# Mutating a minibinder against a NUDIX domain-containing protein

Target, a NUDIX domain-containing protein: MPQRSAGILLYRRSGSTVEVLLVHPGGPFWAKKDDGAWSIPKGTYKADEDPLAAAKREFTEETGADLATVMKGAPMVLGSFRQSPAKIVDVWAVEGAFDPAALTSNTFTMQWPPRSGRTIEAPEVDRAQWFTPEQAARKILKGQRPVVEALLRLLC

Starting minibinder: MRRKRREREREYKRRELYYLLWMLKNGPLSELEYDVLINEMKEAIDYFEEMEDGDEFEEEEEQ

A model of the two together, with the target as the first chain:
Amino acid sequence: MPQRSAGILLYRRSGSTVEVLLVHPGGPFWAKKDDGAWSIPKGTYKADEDPLAAAKREFTEETGADLATVMKGAPMVLGSFRQSPAKIVDVWAVEGAFDPAALTSNTFTMQWPPRSGRTIEAPEVDRAQWFTPEQAARKILKGQRPVVEALLRLLC
Amino acid sequence: MRRKRREREREYKRRELYYLLWMLKNGPLSELEYDVLINEMKEAIDYFEEMEDGDEFEEEEEQ
């Protein structure tokens, strides 16, 4: 049974160009991983939770921003995307603004170094960045590439 | 030279897989970290499949 997740593809326009906001995992193992390591802000939701409400909640947990204060229009349904055999993501496209320098993220506890028995706190998200579609195609999780492609078709 | 570089790349990829598997087994992982880990494991599988299919013997060392 695939997990259900919900997420926000935040985008902005600058003349004839479009950029999308992606986030990067925190922690020392991922610090030097770049291509294929970026995701839209998203998270799992329970069967009785409204998916758009979950997408908004996860956006705040992963960026620190209230979507309502950054959006410039109503969320548009982009679709449901099978990111992997185990995961389906419901995605809304939202035009808006966000300053990556204002990023704040929840933390989690992890073992580090490997096999040491020692723990550290790490942020779930350590970076947010705006990417052009060409950059996003390289940066984003492979299973999420269709999300960026769908946005481009919507905005055509 | 090319042969030795390919063997070092394969060993690096094997070590990465050991770390990824250890992380998956011993958690906890954030949801984002889990997604990236799965993506990295898929890339590693593709790497090893391609290397096995296209394994060509080069001259052992060039002068």

All structures and binding effects described here are computed predictions, and none comes from an experiment.

## Round 1: L37S+E40Y

L37S+E40Y is predicted to be advantageous over the starting design and becomes the baseline. In the binder's second helix, Leu37 and Glu40 both lie against target Trp30. Ser37 nearly lets go of it, while Tyr40 keeps that contact and adds target Lys33. The aromatic ring may outweigh the Trp30 contacts lost by binder Leu20, Met23 and Glu33, but neither mutation is tested alone.

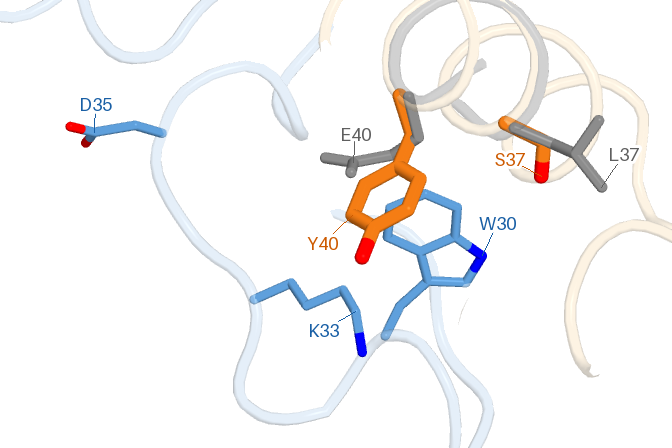
L37S+E40Y near target Trp30, Lys33 and Asp35, with old side chains in gray, new ones in orange and target residues in blue. Only one of the repeated predictions is pictured each time, with dashes for its possible hydrogen bonds; a bond that most other predictions lack is treated as absent in the text.

## Round 2: V36E+E43Q

V36E+E43Q brings a large predicted loss. Binder Val36 sits against target Pro25, Trp30 and Ala37, whereas binder Glu43 only grazes target Gly36. The variant cannot be placed reliably on the target. Putting a charge into a nonpolar patch is the likeliest cause, though E43Q may contribute.

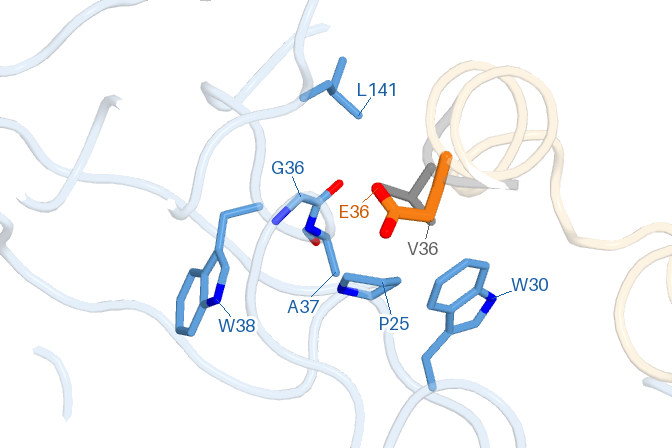
V36E overlaid on the earlier pose, near target Pro25, Trp30 and Ala37.

## Round 3: Y40I

Y40I comes out far behind in the prediction. Like the tyrosine, binder Ile40 touches target Trp30 and Lys33, and some contacts return elsewhere, so the contacts do not readily explain the drop. A flat ring may cover this surface better than a branched aliphatic group.

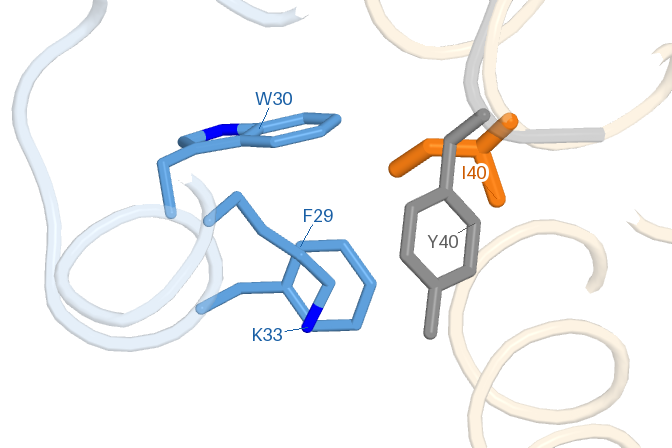
Y40I beside target Phe29, Trp30 and Lys33.

## Round 4: L32Y+D35W

L32Y+D35W is predicted to be severely damaging. In the baseline, binder Leu32 rests on target His24 and Pro25, while binder Asp35 forms salt bridges with target Lys42 and Lys87 and a hydrogen bond to Gln83. No dependable binding arrangement emerges for the variant. Added bulk and the missing negative charge are both plausible causes.

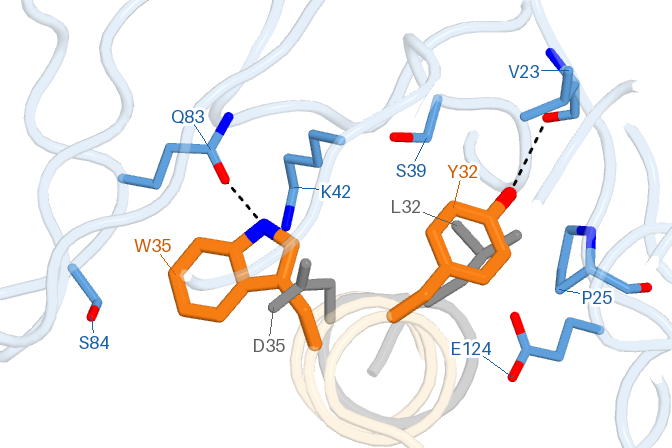
L32Y+D35W near target Pro25, Lys42 and Gln83.

## Round 5: E31I+K42R

The prediction puts E31I+K42R far behind the baseline. Binder Glu31 pairs with target Lys42 and Lys87 and hydrogen-bonds to Thr44, whereas the binder's own Lys42 only brushes target Ser84 and Pro85. The variant's position is uncertain, but isoleucine cannot supply those polar interactions, making E31I the stronger suspect.

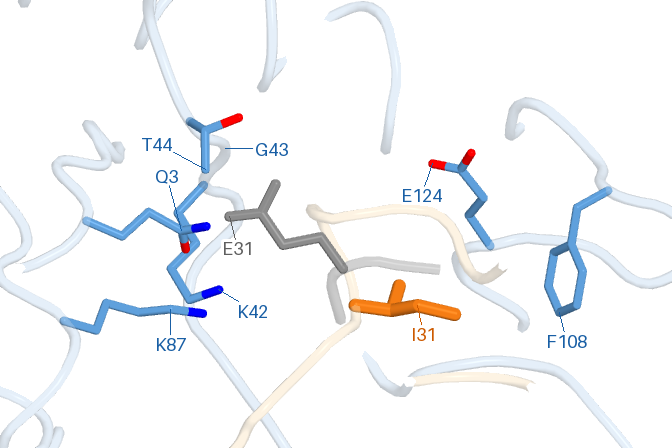
E31I near target Lys42, Thr44 and Lys87.

## Round 6: E33M+S37R

A large predicted loss follows E33M+S37R. Binder Glu33 lies against target Trp30 in the baseline, and binder Ser37 scarcely reaches the same ring. A long, charged arginine might crowd this area, but without a trustworthy model of the complex the cause stays open.

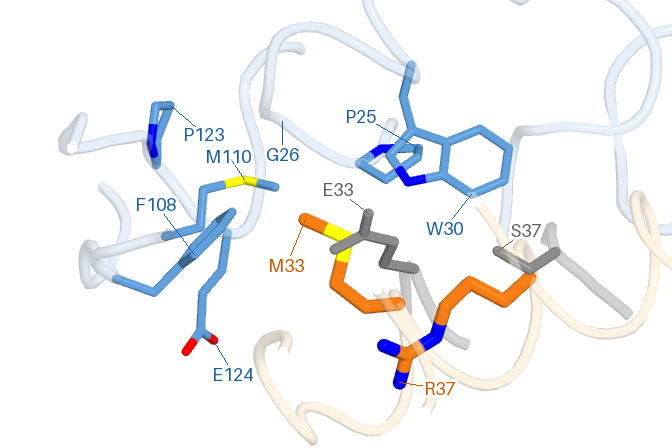
E33M+S37R near target Pro25, Trp30 and Phe108.

## Round 7: L32H

L32H is predicted to be damaging. Binder His32 keeps the leucine's contact with target Pro25, loses His24 and gains a hydrogen bond to Glu62. That bond may not repay the cost of taking a polar ring out of water.

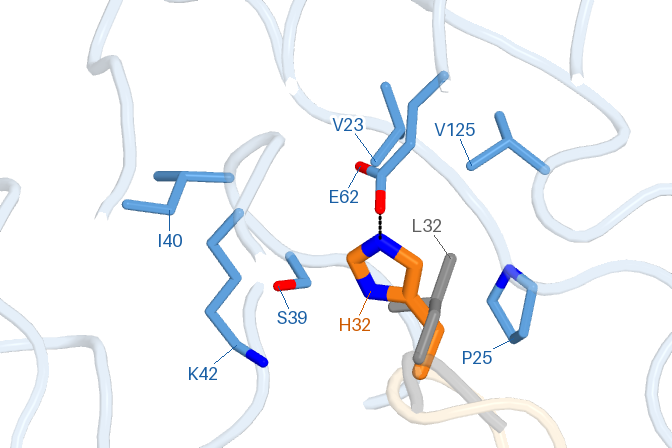
L32H among target Val23, Pro25 and Glu62.

## Round 8: E33H

E33H yields a predicted gain and joins L37S+E40Y in the baseline. Where binder Glu33 leans on target Trp30, His33 settles against target Pro25, Phe108 and Glu124 and hydrogen-bonds to the Gly26 backbone. Histidine seems to suit the site by offering both a flat surface and a hydrogen-bonding nitrogen, while removing a negative charge near target Glu124.

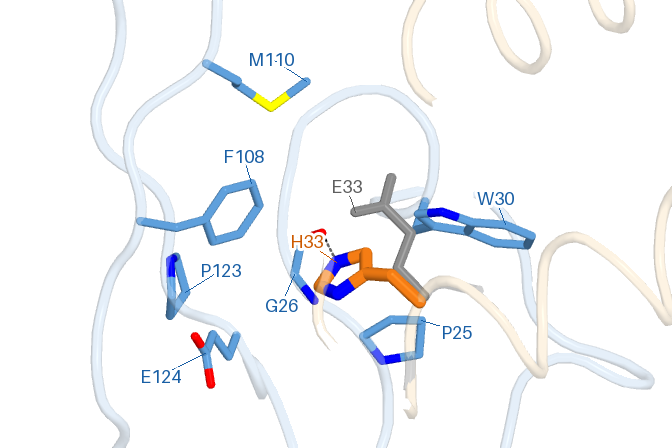
E33H near target Pro25, Gly26, Phe108 and Glu124.

## Round 9: H33K

H33K falls far behind the new baseline in the prediction. It removes the binder ring that fits against target Pro25, Phe108 and Glu124, and the variant finds no convincing placement. Lysine could in principle pair with Glu124, so shape appears to matter more here than positive charge.

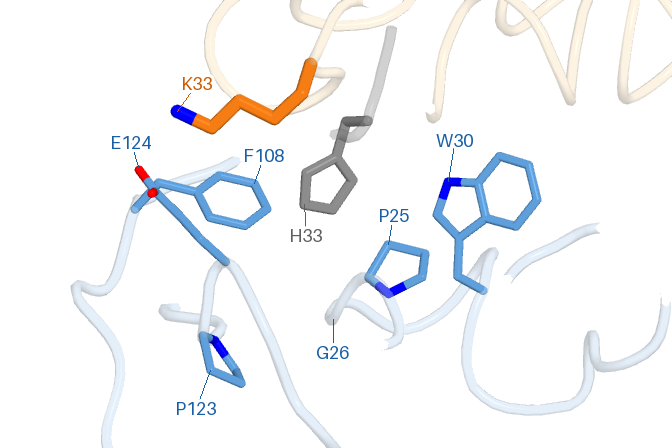
H33K overlaid on the earlier pose, near target Pro25, Phe108 and Glu124.

## Round 10: Y18R+M23L

Y18R+M23L gives a predicted loss. In the binder's first helix, Tyr18 only skims target Pro114 and Arg115, and Arg18 makes no lasting contact. Binder Met23 spans target Phe29, Met110 and Trp112, but Leu23 misses Phe29. Leucine's shorter reach may be responsible, although this pair cannot separate the two effects.

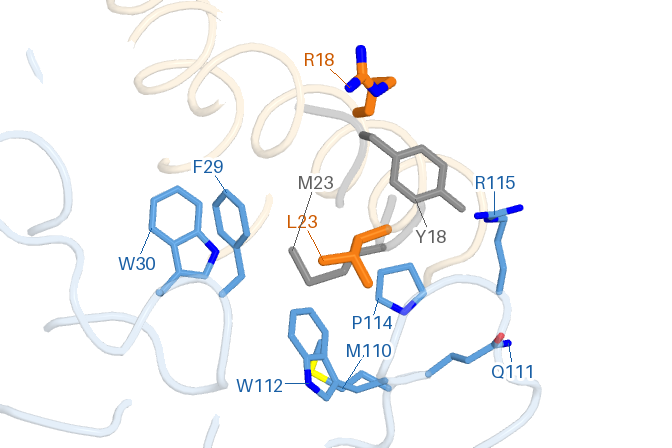
Y18R+M23L near target Phe29, Met110, Trp112 and Arg115.

## Round 11: M23L+E58T

M23L+E58T comes out behind in the prediction. Binder position 58 has no persistent target contact with either side chain. Of the methionine's partners, binder Leu23 retains only target Met110, and binder Tyr19 slips off target Phe29 and Trp112. This points toward poorer packing along the first helix.

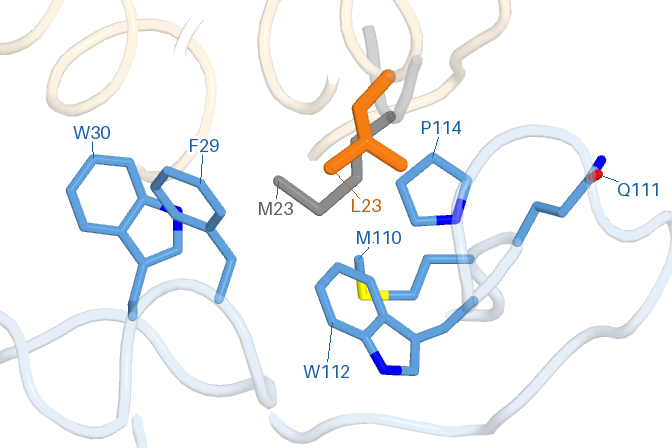
M23L near target Phe29, Met110, Trp112 and Pro114.

## Round 12: Y19D+L20A

Y19D+L20A is predicted to be strongly damaging. Binder Tyr19 covers target Phe29, Trp112 and Pro114; Asp19 keeps only Phe29 and adds a salt bridge to target Arg115. Shrinking binder Leu20 to alanine nearly removes its Phe29 contact, and binder Tyr40 leaves target Phe29 and Trp30. The new charge pair apparently cannot offset so much lost nonpolar contact.

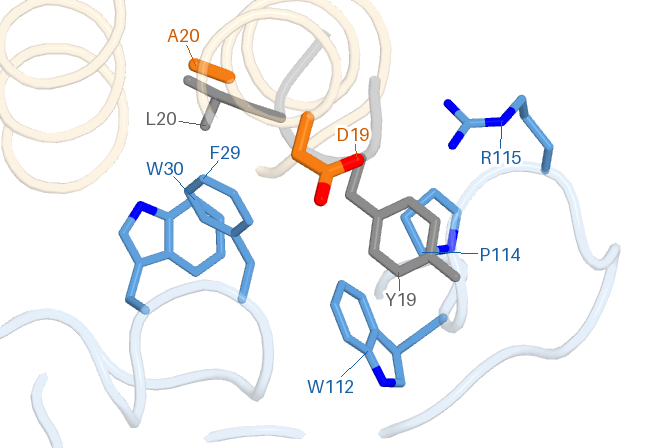
Y19D+L20A near target Phe29, Trp112, Pro114 and Arg115.

## Round 13: Y19D+G27E

Y19D+G27E is predicted to be tolerated, with no clear change, so the baseline stays. Binder Asp19 again pairs with target Arg115, keeping Pro114 but leaving Phe29 and Trp112. In the binder's loop, Glu27 reaches target Met110 and the Gln111 backbone, where glycine has no regular partner. These additions may balance the lost packing, including that of binder Met23 against target Met110 and Trp112.

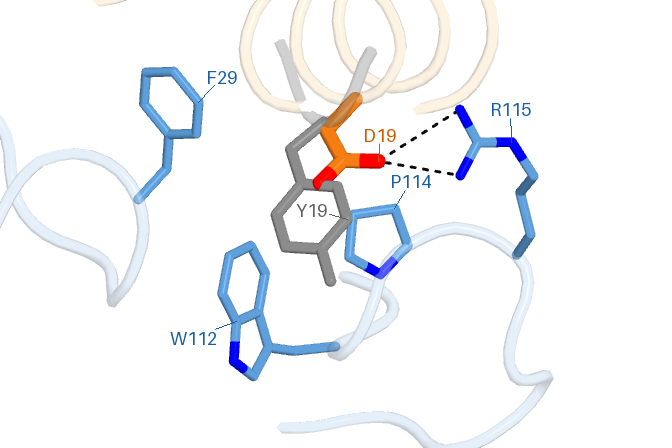
Y19D beside target Phe29, Trp112, Pro114 and Arg115.

## Round 14: D35N+V36I

D35N+V36I produces a large predicted loss. Neutral binder Asn35 gives up the salt bridges to target Lys42 and Lys87 and the hydrogen bond to Gln83, while binder Ile36 keeps all of the valine's partners. Binder Asn39 also loses its hydrogen bonds to the target backbone. The missing charge is the likelier cause.

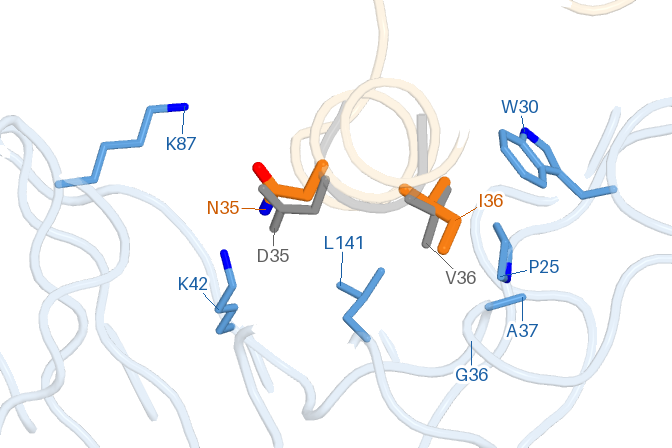
D35N+V36I near target Trp30, Lys42, Lys87 and Leu141.

## Round 15: M23L

On its own, M23L is predicted to be damaging. Binder Leu23 holds none of the methionine's contacts with target Phe29, Met110 and Trp112. This mutation could therefore account for the losses in rounds 10 and 11, perhaps because an unbranched, flexible chain fits this patch more easily.

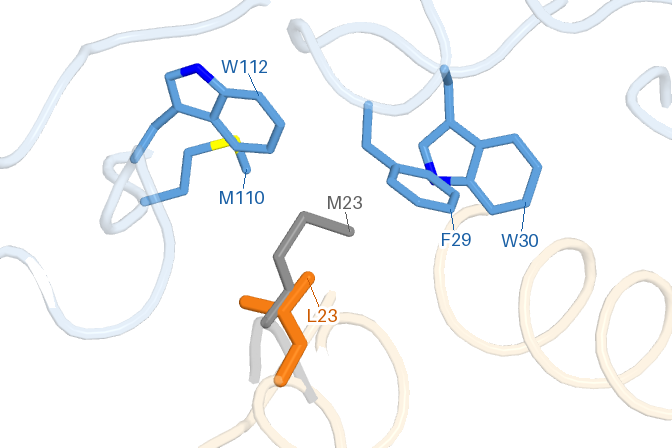
M23L beside target Phe29, Trp30, Met110 and Trp112.

## Round 16: M23I+V36F

M23I+V36F trails the baseline in the prediction. Binder Ile23 keeps the methionine's partners, and binder Phe36 adds target Trp38 and Ser39 to those of the valine. However, binder Asn39 loses its hydrogen bonds to the backbone of target Gly36 and Lys142. The larger ring may displace neighboring residues, though a cost from M23I cannot be excluded.

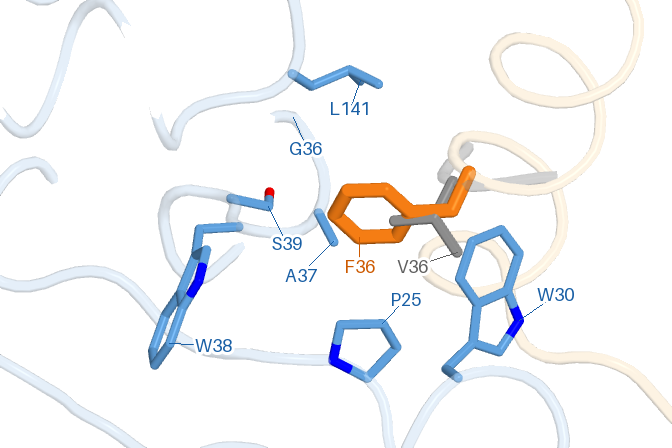
V36F among target Trp30, Trp38, Ser39 and Leu141.

## Round 17: E16R+Y19V

E16R+Y19V comes out about level in the prediction and is not carried forward. Binder Arg16 trades the glutamate's salt bridge with target Lys33 for a hydrogen bond to the target Phe29 backbone, and binder Glu43 takes over Lys33. Binder Val19 still meets target Phe29, Trp112 and Pro114. These substitute contacts may explain the even result.

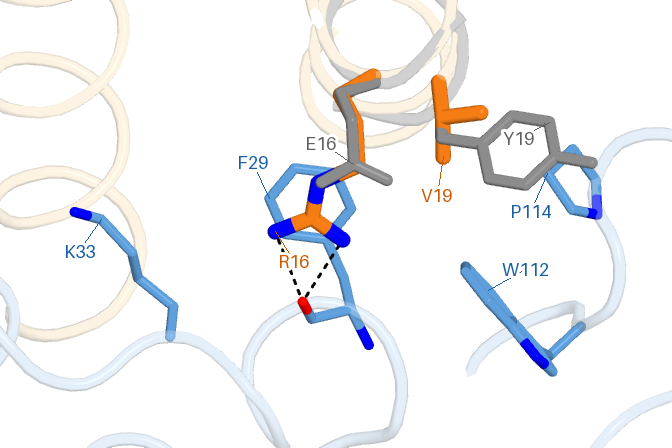
E16R+Y19V near target Phe29, Lys33, Trp112 and Pro114.

## Round 18: H33I

H33I leads to a predicted loss. Binder Ile33 keeps target Phe108 but loses Pro25, Glu124 and the hydrogen bond to Gly26, and binder Met23 comes away from its partners too. Hydrophobicity alone seems a poor replacement for the polar ring.

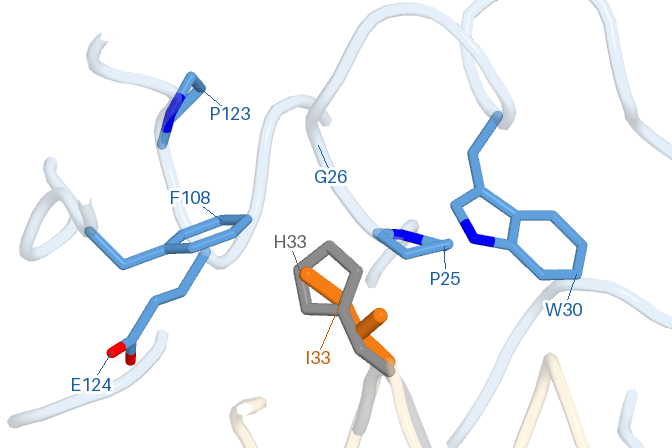
H33I near target Pro25, Gly26, Phe108 and Glu124.

## Round 19: V36I

V36I is predicted to be tolerated without a clear gain, so the baseline keeps valine. Binder Ile36 retains target Pro25, Trp30, Ala37 and Leu141 and adds Trp38, suggesting room for an extra carbon. This also supports D35N as the main source of the loss in round 14.

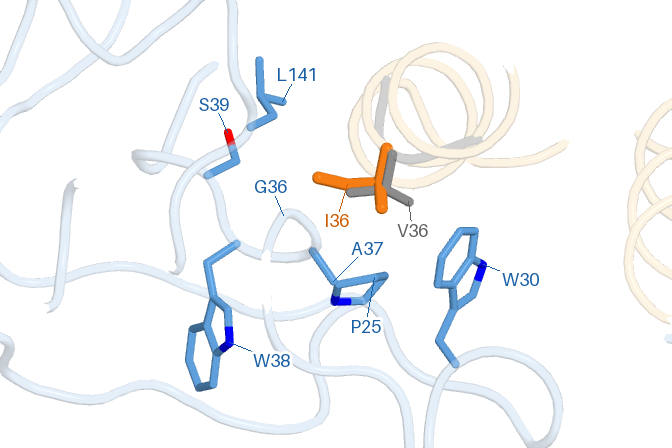
V36I among target Pro25, Trp30, Trp38 and Leu141.

## The final design: E33H+L37S+E40Y

The best design combines the mutations of rounds 1 and 8. It comes out far ahead of the start in the prediction, and its interface is modelled with confidence.

Final sequence: MRRKRREREREYKRRELYYLLWMLKNGPLSELHYDVSINYMKEAIDYFEEMEDGDEFEEEEEQ

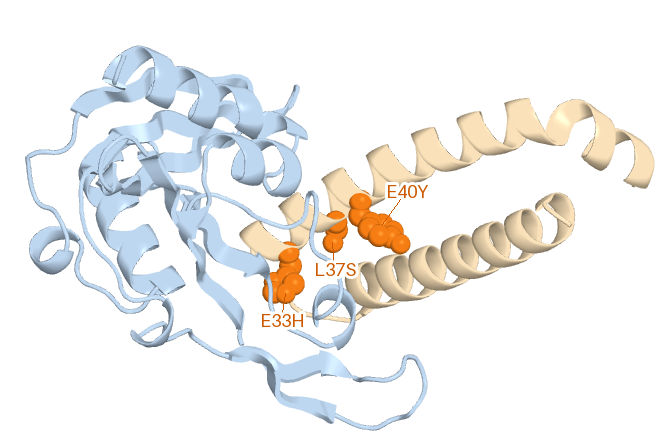
The final complex, with the target in pale blue, the binder in pale orange and the side chains changed by E33H+L37S+E40Y as orange spheres.

## What this target wants from a binder

The predictions favor an interface carried mainly by the binder's second helix. Acidic Glu31 and Asp35 face target Lys42 and Lys87, and variants lacking either acid fare much worse, though each carries a second mutation. Binder position 32 prefers leucine to histidine, and position 36 suits a compact nonpolar side chain, valine or isoleucine. Rings are favored at two binder sites: histidine at 33, against target Pro25 and Phe108 and bonded to the Gly26 backbone, and tyrosine at 40, over target Trp30 and Lys33.

On the first helix, the predictions favor methionine at binder position 23, reaching target Phe29, Met110 and Trp112. Binder Leu20 is probably worth keeping, while positions 16 and 19 accept changes in some combinations.

The models argue against neutralizing the binder's Glu31 or Asp35, placing charge or a large ring at 36, and using lysine or isoleucine at 33, isoleucine at 40 or leucine at 23. They also suggest that a new hydrogen bond or salt bridge is no assurance of a gain when it costs existing packing.